Designing a nanobody against RNA polymerase subunit Rpo11

How does a binder grip a surface that mixes a bulky tryptophan, small hydrophobic side chains and charged groups? It must cover the nonpolar parts while offering partners to the polar atoms it shields from water. This site belongs to DNA-directed RNA polymerase subunit Rpo11 from a Candidatus Aenigmatarchaeota archaeon. All structures and binding effects described here come from computation, and none is an experimental result.

Target sequence: MNVKVLEDKKEKLLLEFEDETETITNLLATQIWNEKGEAAAVRDHPFIENPKLVVIGRNPKRLLTKASTALEEQCDEFKEKFRRALEK

Starting nanobody: QVQLQESGGGLVQPGGSLRLSCAASGTGSLSEIVGWYRQAPGKERELVASILNEDQTRYAESVEGRFTISRDNVKNTLYLQMNSLKPEDTAMYYCRDRMTESWGQGTQVTVSS

The predicted pose of the binder on its target:
Amino acid sequence: MNVKVLEDKKEKLLLEFEDETETITNLLATQIWNEKGEAAAVRDHPFIENPKLVVIGRNPKRLLTKASTALEEQCDEFKEKFRRALEK
Amino acid sequence: QVQLQESGGGLVQPGGSLRLSCAASGTGSLSEIVGWYRQAPGKERELVASILNEDQTRYAESVEGRFTISRDNVKNTLYLQMNSLKPEDTAMYYCRDRMTESWGQGTQVTVSS
């Protein structure tokens, strides 16, 4: 995964993700809305262009960091619940 | 460039309802992220609601449960259904396209006895 910064403005961040599908941009966008931010996964031509993520808010970098941390926590929660389910 | 025009404002009694519309025209359409903002006299513009799609919306705490944002991409129109209106909702209401940073000219909503 390579991440390029295409725009870095006070209230707007635009990223391009190389060697990725729309999965990462859709996950991040969804989580940013849960963090009370605004985001969109954008891809002008799905099989030719890399996926892009736009993040909008007072501090877009912080929103993205919070969203990434929340996704990591969700993965940790799944591992623990899965382990408990195997114990019955 | 997208041009935005709000409509549907007016005078209404407390407890009443209004539906605002924002039509996009010109050389573009509504973008992925669009929303409603309002400005009461002597106050700053504040977010009322924003929308990406039917599952991803955001509301100001003061309007949650009373207002519903929606969009129709075929008609290229953004809506705000405002129910249970209070005097505190009195403001000029603006639509905004967050991708192009375009604003409409506004529509006045006045809620008074």

Numbering is sequential along each chain. In the binder's CDR1, E32 touches target A40, and I33 lies against target E38, A39 and A40. In CDR2, L52, Q56 and R58 gather around target W33. Binder S50, R58 and R98 make polar contacts with target E38, while R98 and M99 of CDR3 rest on target I56 and V54, respectively. Each trial modifies the working design, the best so far.

Problem 1. What does S50D do in the binder's CDR2?

Solution. It is predicted to diminish binding greatly. Serine hydrogen-bonds to target E38, whereas the aspartate variant cannot be placed reliably. Repulsion between two carboxylates is a likely cause.

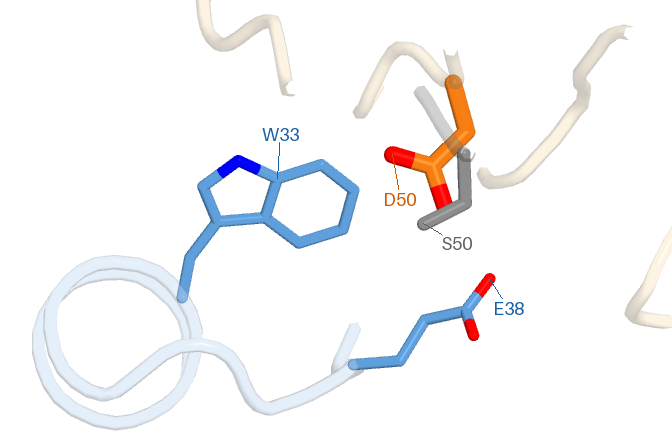
S50D beside target W33 and E38, with the old side chain gray, the new one orange and target residues blue. These views use one predicted model apiece and draw its polar contacts as dashes; a bond that most other predictions lack is treated as absent in the text.

Problem 2. How do E32Q, S50G, T57V and R58S fare together?

Solution. The variant is a far poorer predicted binder, with no dependable pose. Glycine cannot keep serine's hydrogen bond to target E38, and R58S removes a salt bridge to that same residue. These losses may matter, but no single substitution can be blamed.

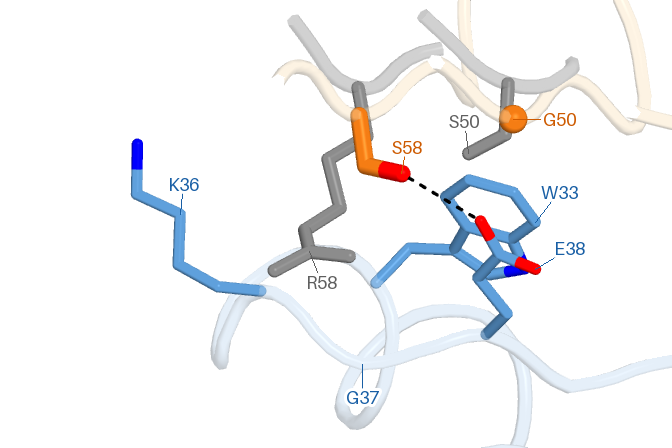
R58S and S50G with target W33, K36, G37 and E38.

Problem 3. What follows from I33P in CDR1?

Solution. The nanobody is predicted to bind much worse. Isoleucine covers the target strand from E38 to A40, but with proline the docking becomes uncertain. Proline's ring may distort the loop and fill this space poorly.

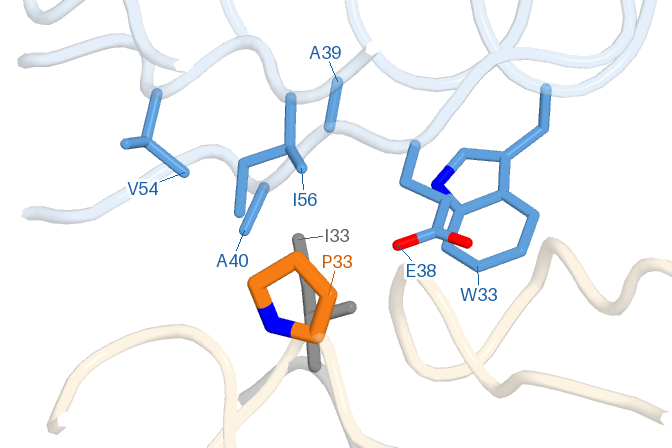
I33P laid onto the earlier design's pose, with target W33, E38, A39 and A40.

Problem 4. What is the effect of R58N in CDR2?

Solution. It is predicted to boost binding and enters the working design. Asparagine gives up the salt bridge to target E38 but still touches target W33 and K36. It keeps the hydrogen bond to the K36 backbone and adds one to that of target G37. Binder I33 and S50 also gain contact with target W33, suggesting that the shorter amide allows a closer fit.

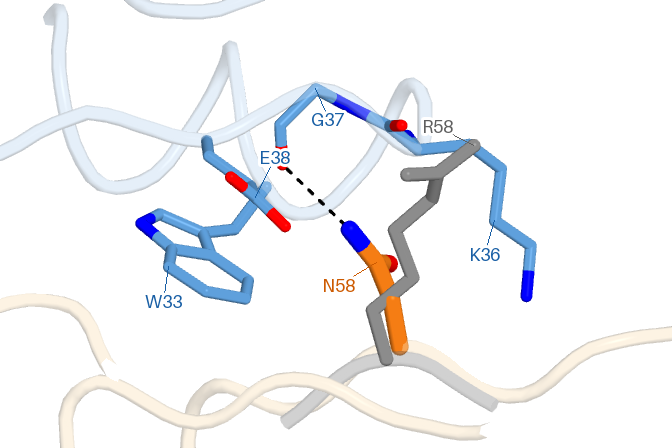
R58N with target W33, K36, G37 and E38.

Problem 5. How does N58W compare?

Solution. It is far inferior by the score. Tryptophan still lies against target W33 and K36, but both hydrogen bonds to the target backbone disappear. Extra nonpolar surface apparently cannot replace them.

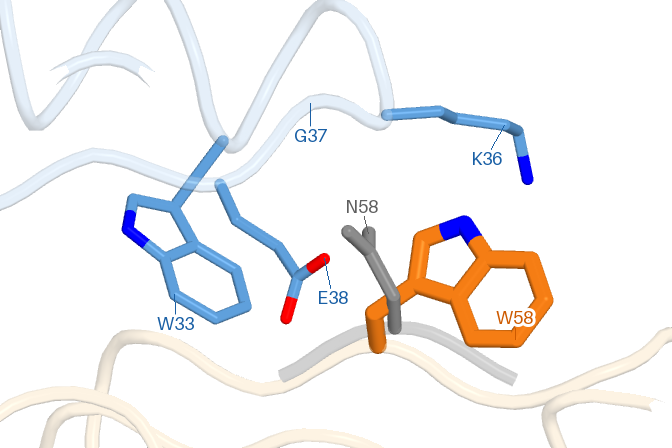
N58W with target W33, K36, G37 and E38.

Problem 6. What happens with S50I?

Solution. Predicted binding is much worse. Isoleucine touches target W33 and E38 as serine does, but offers E38 no hydrogen bond. Covering a carboxylate while removing its partner is probably costly.

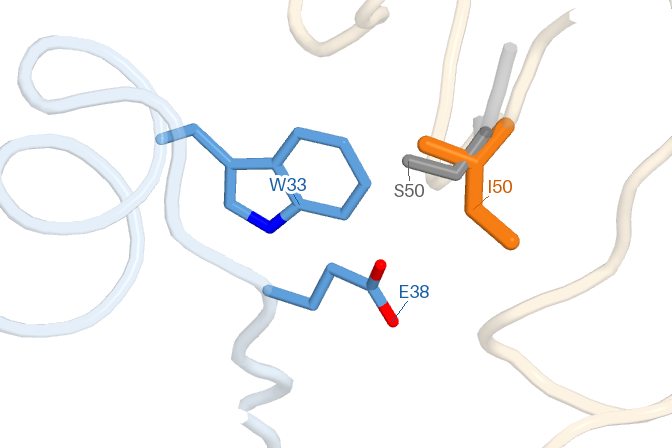
S50I beside target W33 and E38.

Problem 7. What comes of combining E32V, I33V, L52D and T57M?

Solution. The set is predicted to diminish binding sharply. Binder V32 still touches target A40, and position 57 still only grazes target W33. Binder V33 loses target W33, A39 and A40 while gaining target I56, and binder D52 hydrogen-bonds to W33. Thinner packing and a charge beside the ring could both contribute.

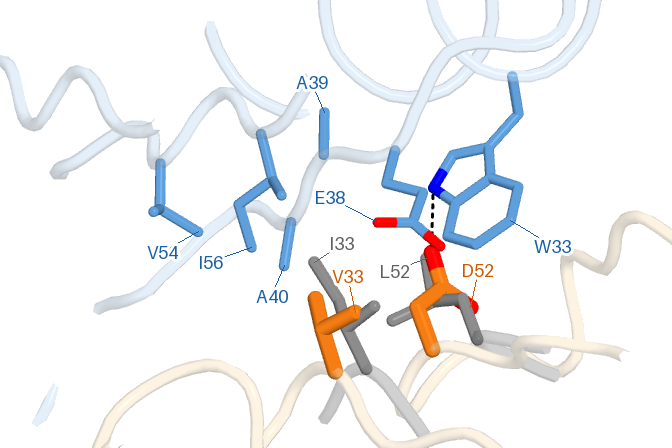
I33V and L52D with target W33, E38, A39, A40 and I56.

Problem 8. How does L52Y in CDR2 fare?

Solution. It is about level by the score, so leucine stays. Tyrosine keeps contact with target W33, reaches target A29 and A40, and hydrogen-bonds to the backbone of target A41. However, binder Q56 loses its bond to target T30, and binder N58 its bond to the target K36 backbone. Gains and losses seem to cancel.

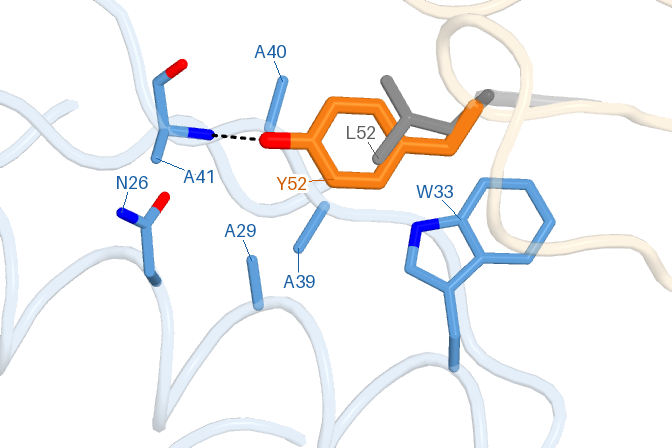
L52Y with target A29, W33, A40 and A41.

Problem 9. What does E32Y do in CDR1?

Solution. Predicted binding is essentially unchanged, and the working design keeps glutamate. Tyrosine extends the contact from target A40 to V42, which appears to add little alone.

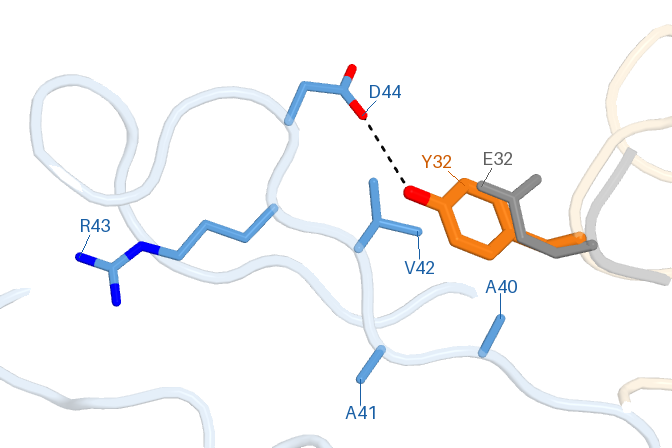
E32Y beside target residues A40 through D44.

Problem 10. What is the effect of Q56N in CDR2?

Solution. The variant is a better predicted binder and becomes the working design. Asparagine, one methylene shorter, stays against target W33 but loses the hydrogen bond to target T30. The contacts do not explain the gain.

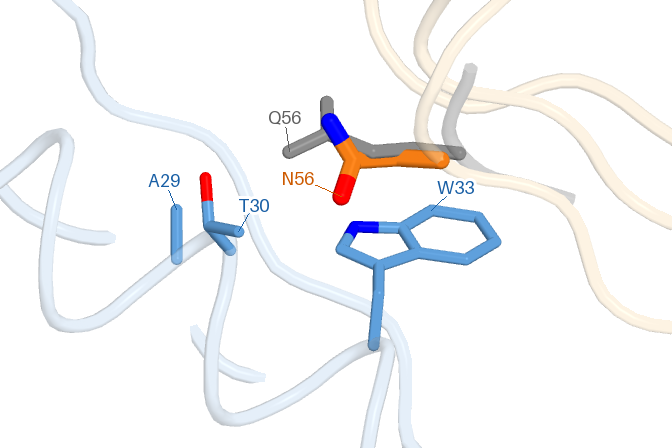
Q56N with target A29, T30 and W33.

Problem 11. How do E32Y, L52N, D55G and T57S perform together?

Solution. The combination is predicted to bind better, and all four are carried forward. Binder Y32 covers target A40 and V42, this time also hydrogen-bonding to target D44 and the R43 backbone. Binder position 52 stays on target W33 and trades contact with target A40 for a hydrogen bond to the A39 backbone. Binder positions 55 and 57 make little or no contact, before or after.

Elsewhere, binder N58 gains a hydrogen bond to the target W33 backbone, and the binder M99 backbone gains one to target K12. Binder S50 settles against target E38, while binder I33 leaves target W33. The richer polar network may explain the improvement, though the substitutions' shares cannot be separated.

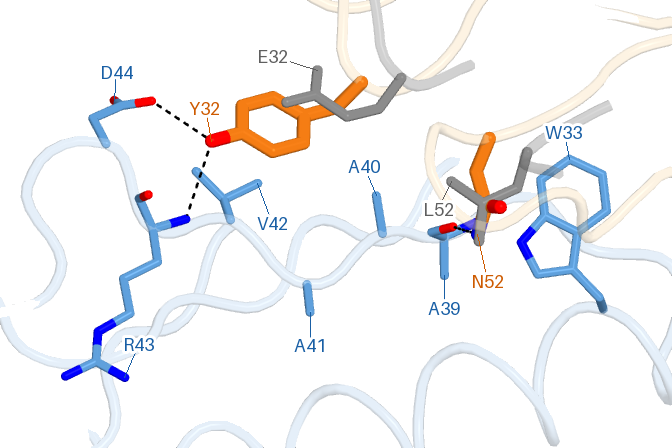
E32Y and L52N with target W33 and A39 through D44.

Problem 12. What results from S50T, N52S, N56R and N58K in CDR2?

Solution. The variant is inferior by the score. Binder T50 preserves serine's contacts, and R56 adds one with target T30. Binder S52 lacks the bond to the target A39 backbone. Binder K58 swaps bonds to the backbone of target W33 and G37 for one to that of K36, plus a salt bridge to target E38. The asparagines' bonds may be worth more than these replacements.

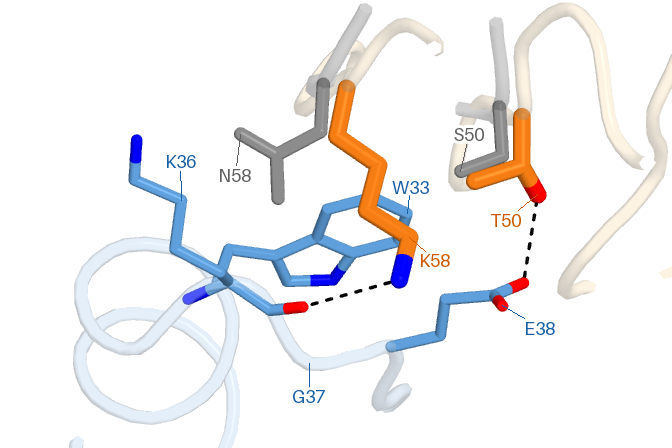
N58K and S50T with target W33, K36, G37 and E38.

Problem 13. What about Y32L, N52I, N56I and S57W?

Solution. Together they give a much poorer predicted binder that finds no convincing pose. Binder positions 32 and 52 lose the groups that hydrogen-bond to target R43, D44 and A39, a plausible but unisolated cause.

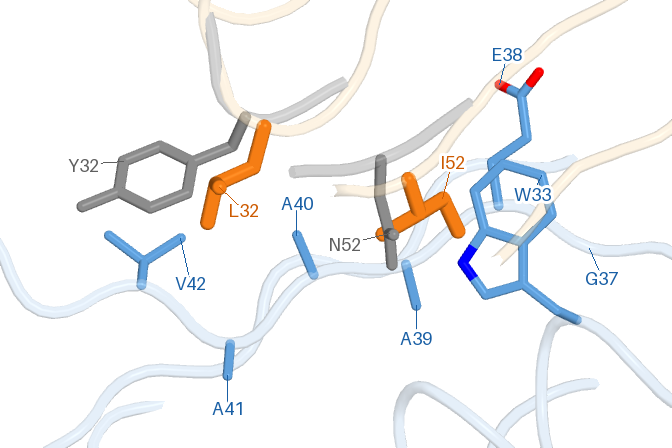
Y32L and N52I laid onto the earlier design's pose, with target W33 and G37 through V42.

Problem 14. How does Y32R fare?

Solution. It is predicted to bind far worse. Arginine still touches target A40 and V42 and forms a salt bridge with target D44. However, the bond to the target R43 backbone goes, as does the packing of binder S50 against target E38. Charge pairing seems a poor substitute for tyrosine's fit.

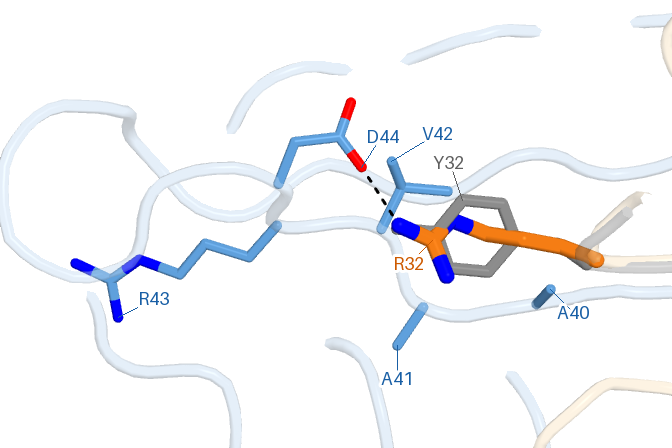
Y32R beside target residues A40 through D44.

Problem 15. What does N52D do?

Solution. It is predicted to diminish binding. Aspartate touches and hydrogen-bonds to target W33 but loses the bond to the target A39 backbone. The two side chains are similar in shape, so the added charge or missing amide donor probably matters.

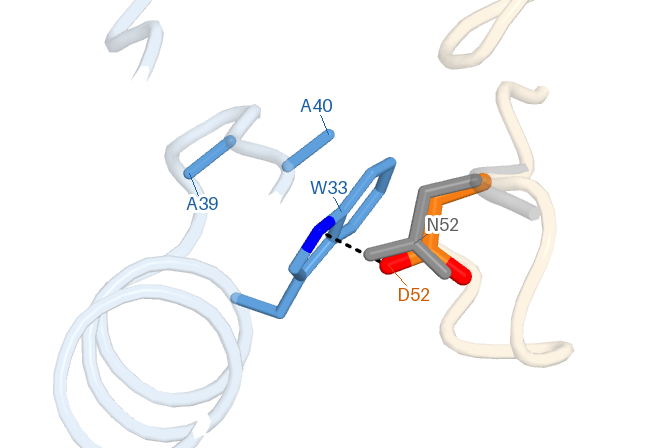
N52D with target W33, A39 and A40.

Problem 16. And N52I?

Solution. This variant is far inferior by the score, and its placement is unreliable. Isoleucine cannot make asparagine's bond to target A39. Yet leucine is tolerated here in earlier designs, so isoleucine's branching near the backbone may also be at fault.

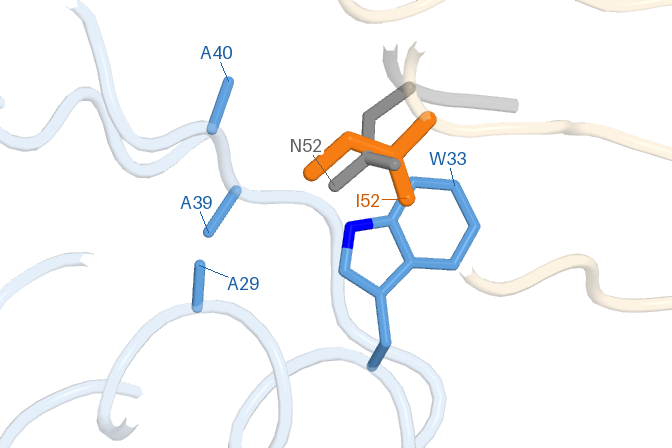
N52I with target A29, W33, A39 and A40.

Problem 17. What is the joint effect of I33N, S50T, S57P and N58I?

Solution. They are predicted to diminish binding severely, leaving no trustworthy pose. I33N makes a nonpolar contact residue polar, N58I removes the amide that bonds to the target backbone, and proline may strain CDR2. Any of these could contribute.

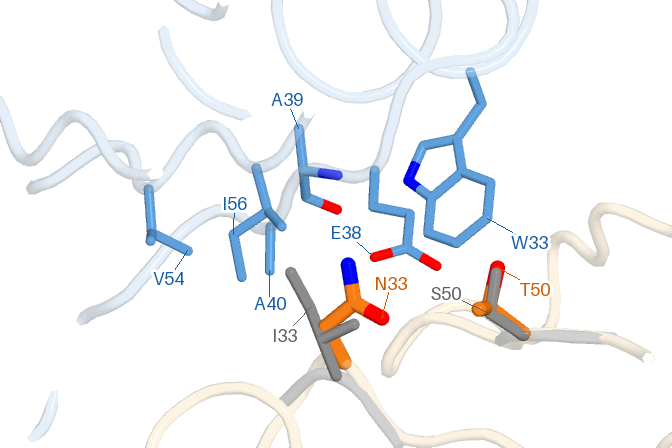
I33N and S50T laid onto the earlier design's pose, with target W33, E38, A39 and A40.

The best design overall comes from trial 11 and is a far better predicted binder than the start, with a confidently modelled interface. It carries E32Y, L52N, D55G, Q56N, T57S and R58N.

Final nanobody: QVQLQESGGGLVQPGGSLRLSCAASGTGSLSYIVGWYRQAPGKERELVASINNEGNSNYAESVEGRFTISRDNVKNTLYLQMNSLKPEDTAMYYCRDRMTESWGQGTQVTVSS

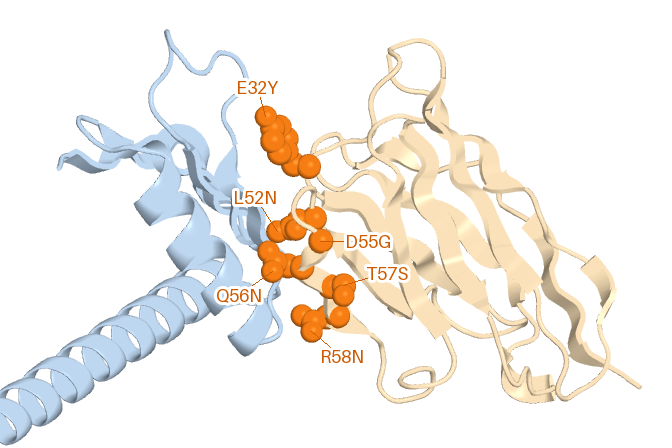
The final complex, with the target pale blue, the binder pale orange and side chains that differ from the start as orange spheres.

The predictions favor a binder that surrounds target W33 with compact, neutral polar side chains and hydrogen-bonds to the nearby backbone. Asparagine suits binder positions 52, 56 and 58, and serine at 50 gives target E38 a small hydrogen-bond donor. Along the target strand and its adjoining loop, they favor nonpolar isoleucine at binder position 33 and, alongside the CDR2 substitutions, tyrosine at 32. Binder R98 pairs with target E38, and binder M99 meets target V54 and K12, though neither is varied in these trials.

The predictions disfavor an acid or isoleucine at binder positions 50 and 52, proline at 33, tryptophan at 58 and arginine at 32. At both 32 and 58, a neutral side chain well placed against the target backbone is predicted to serve better than a salt bridge.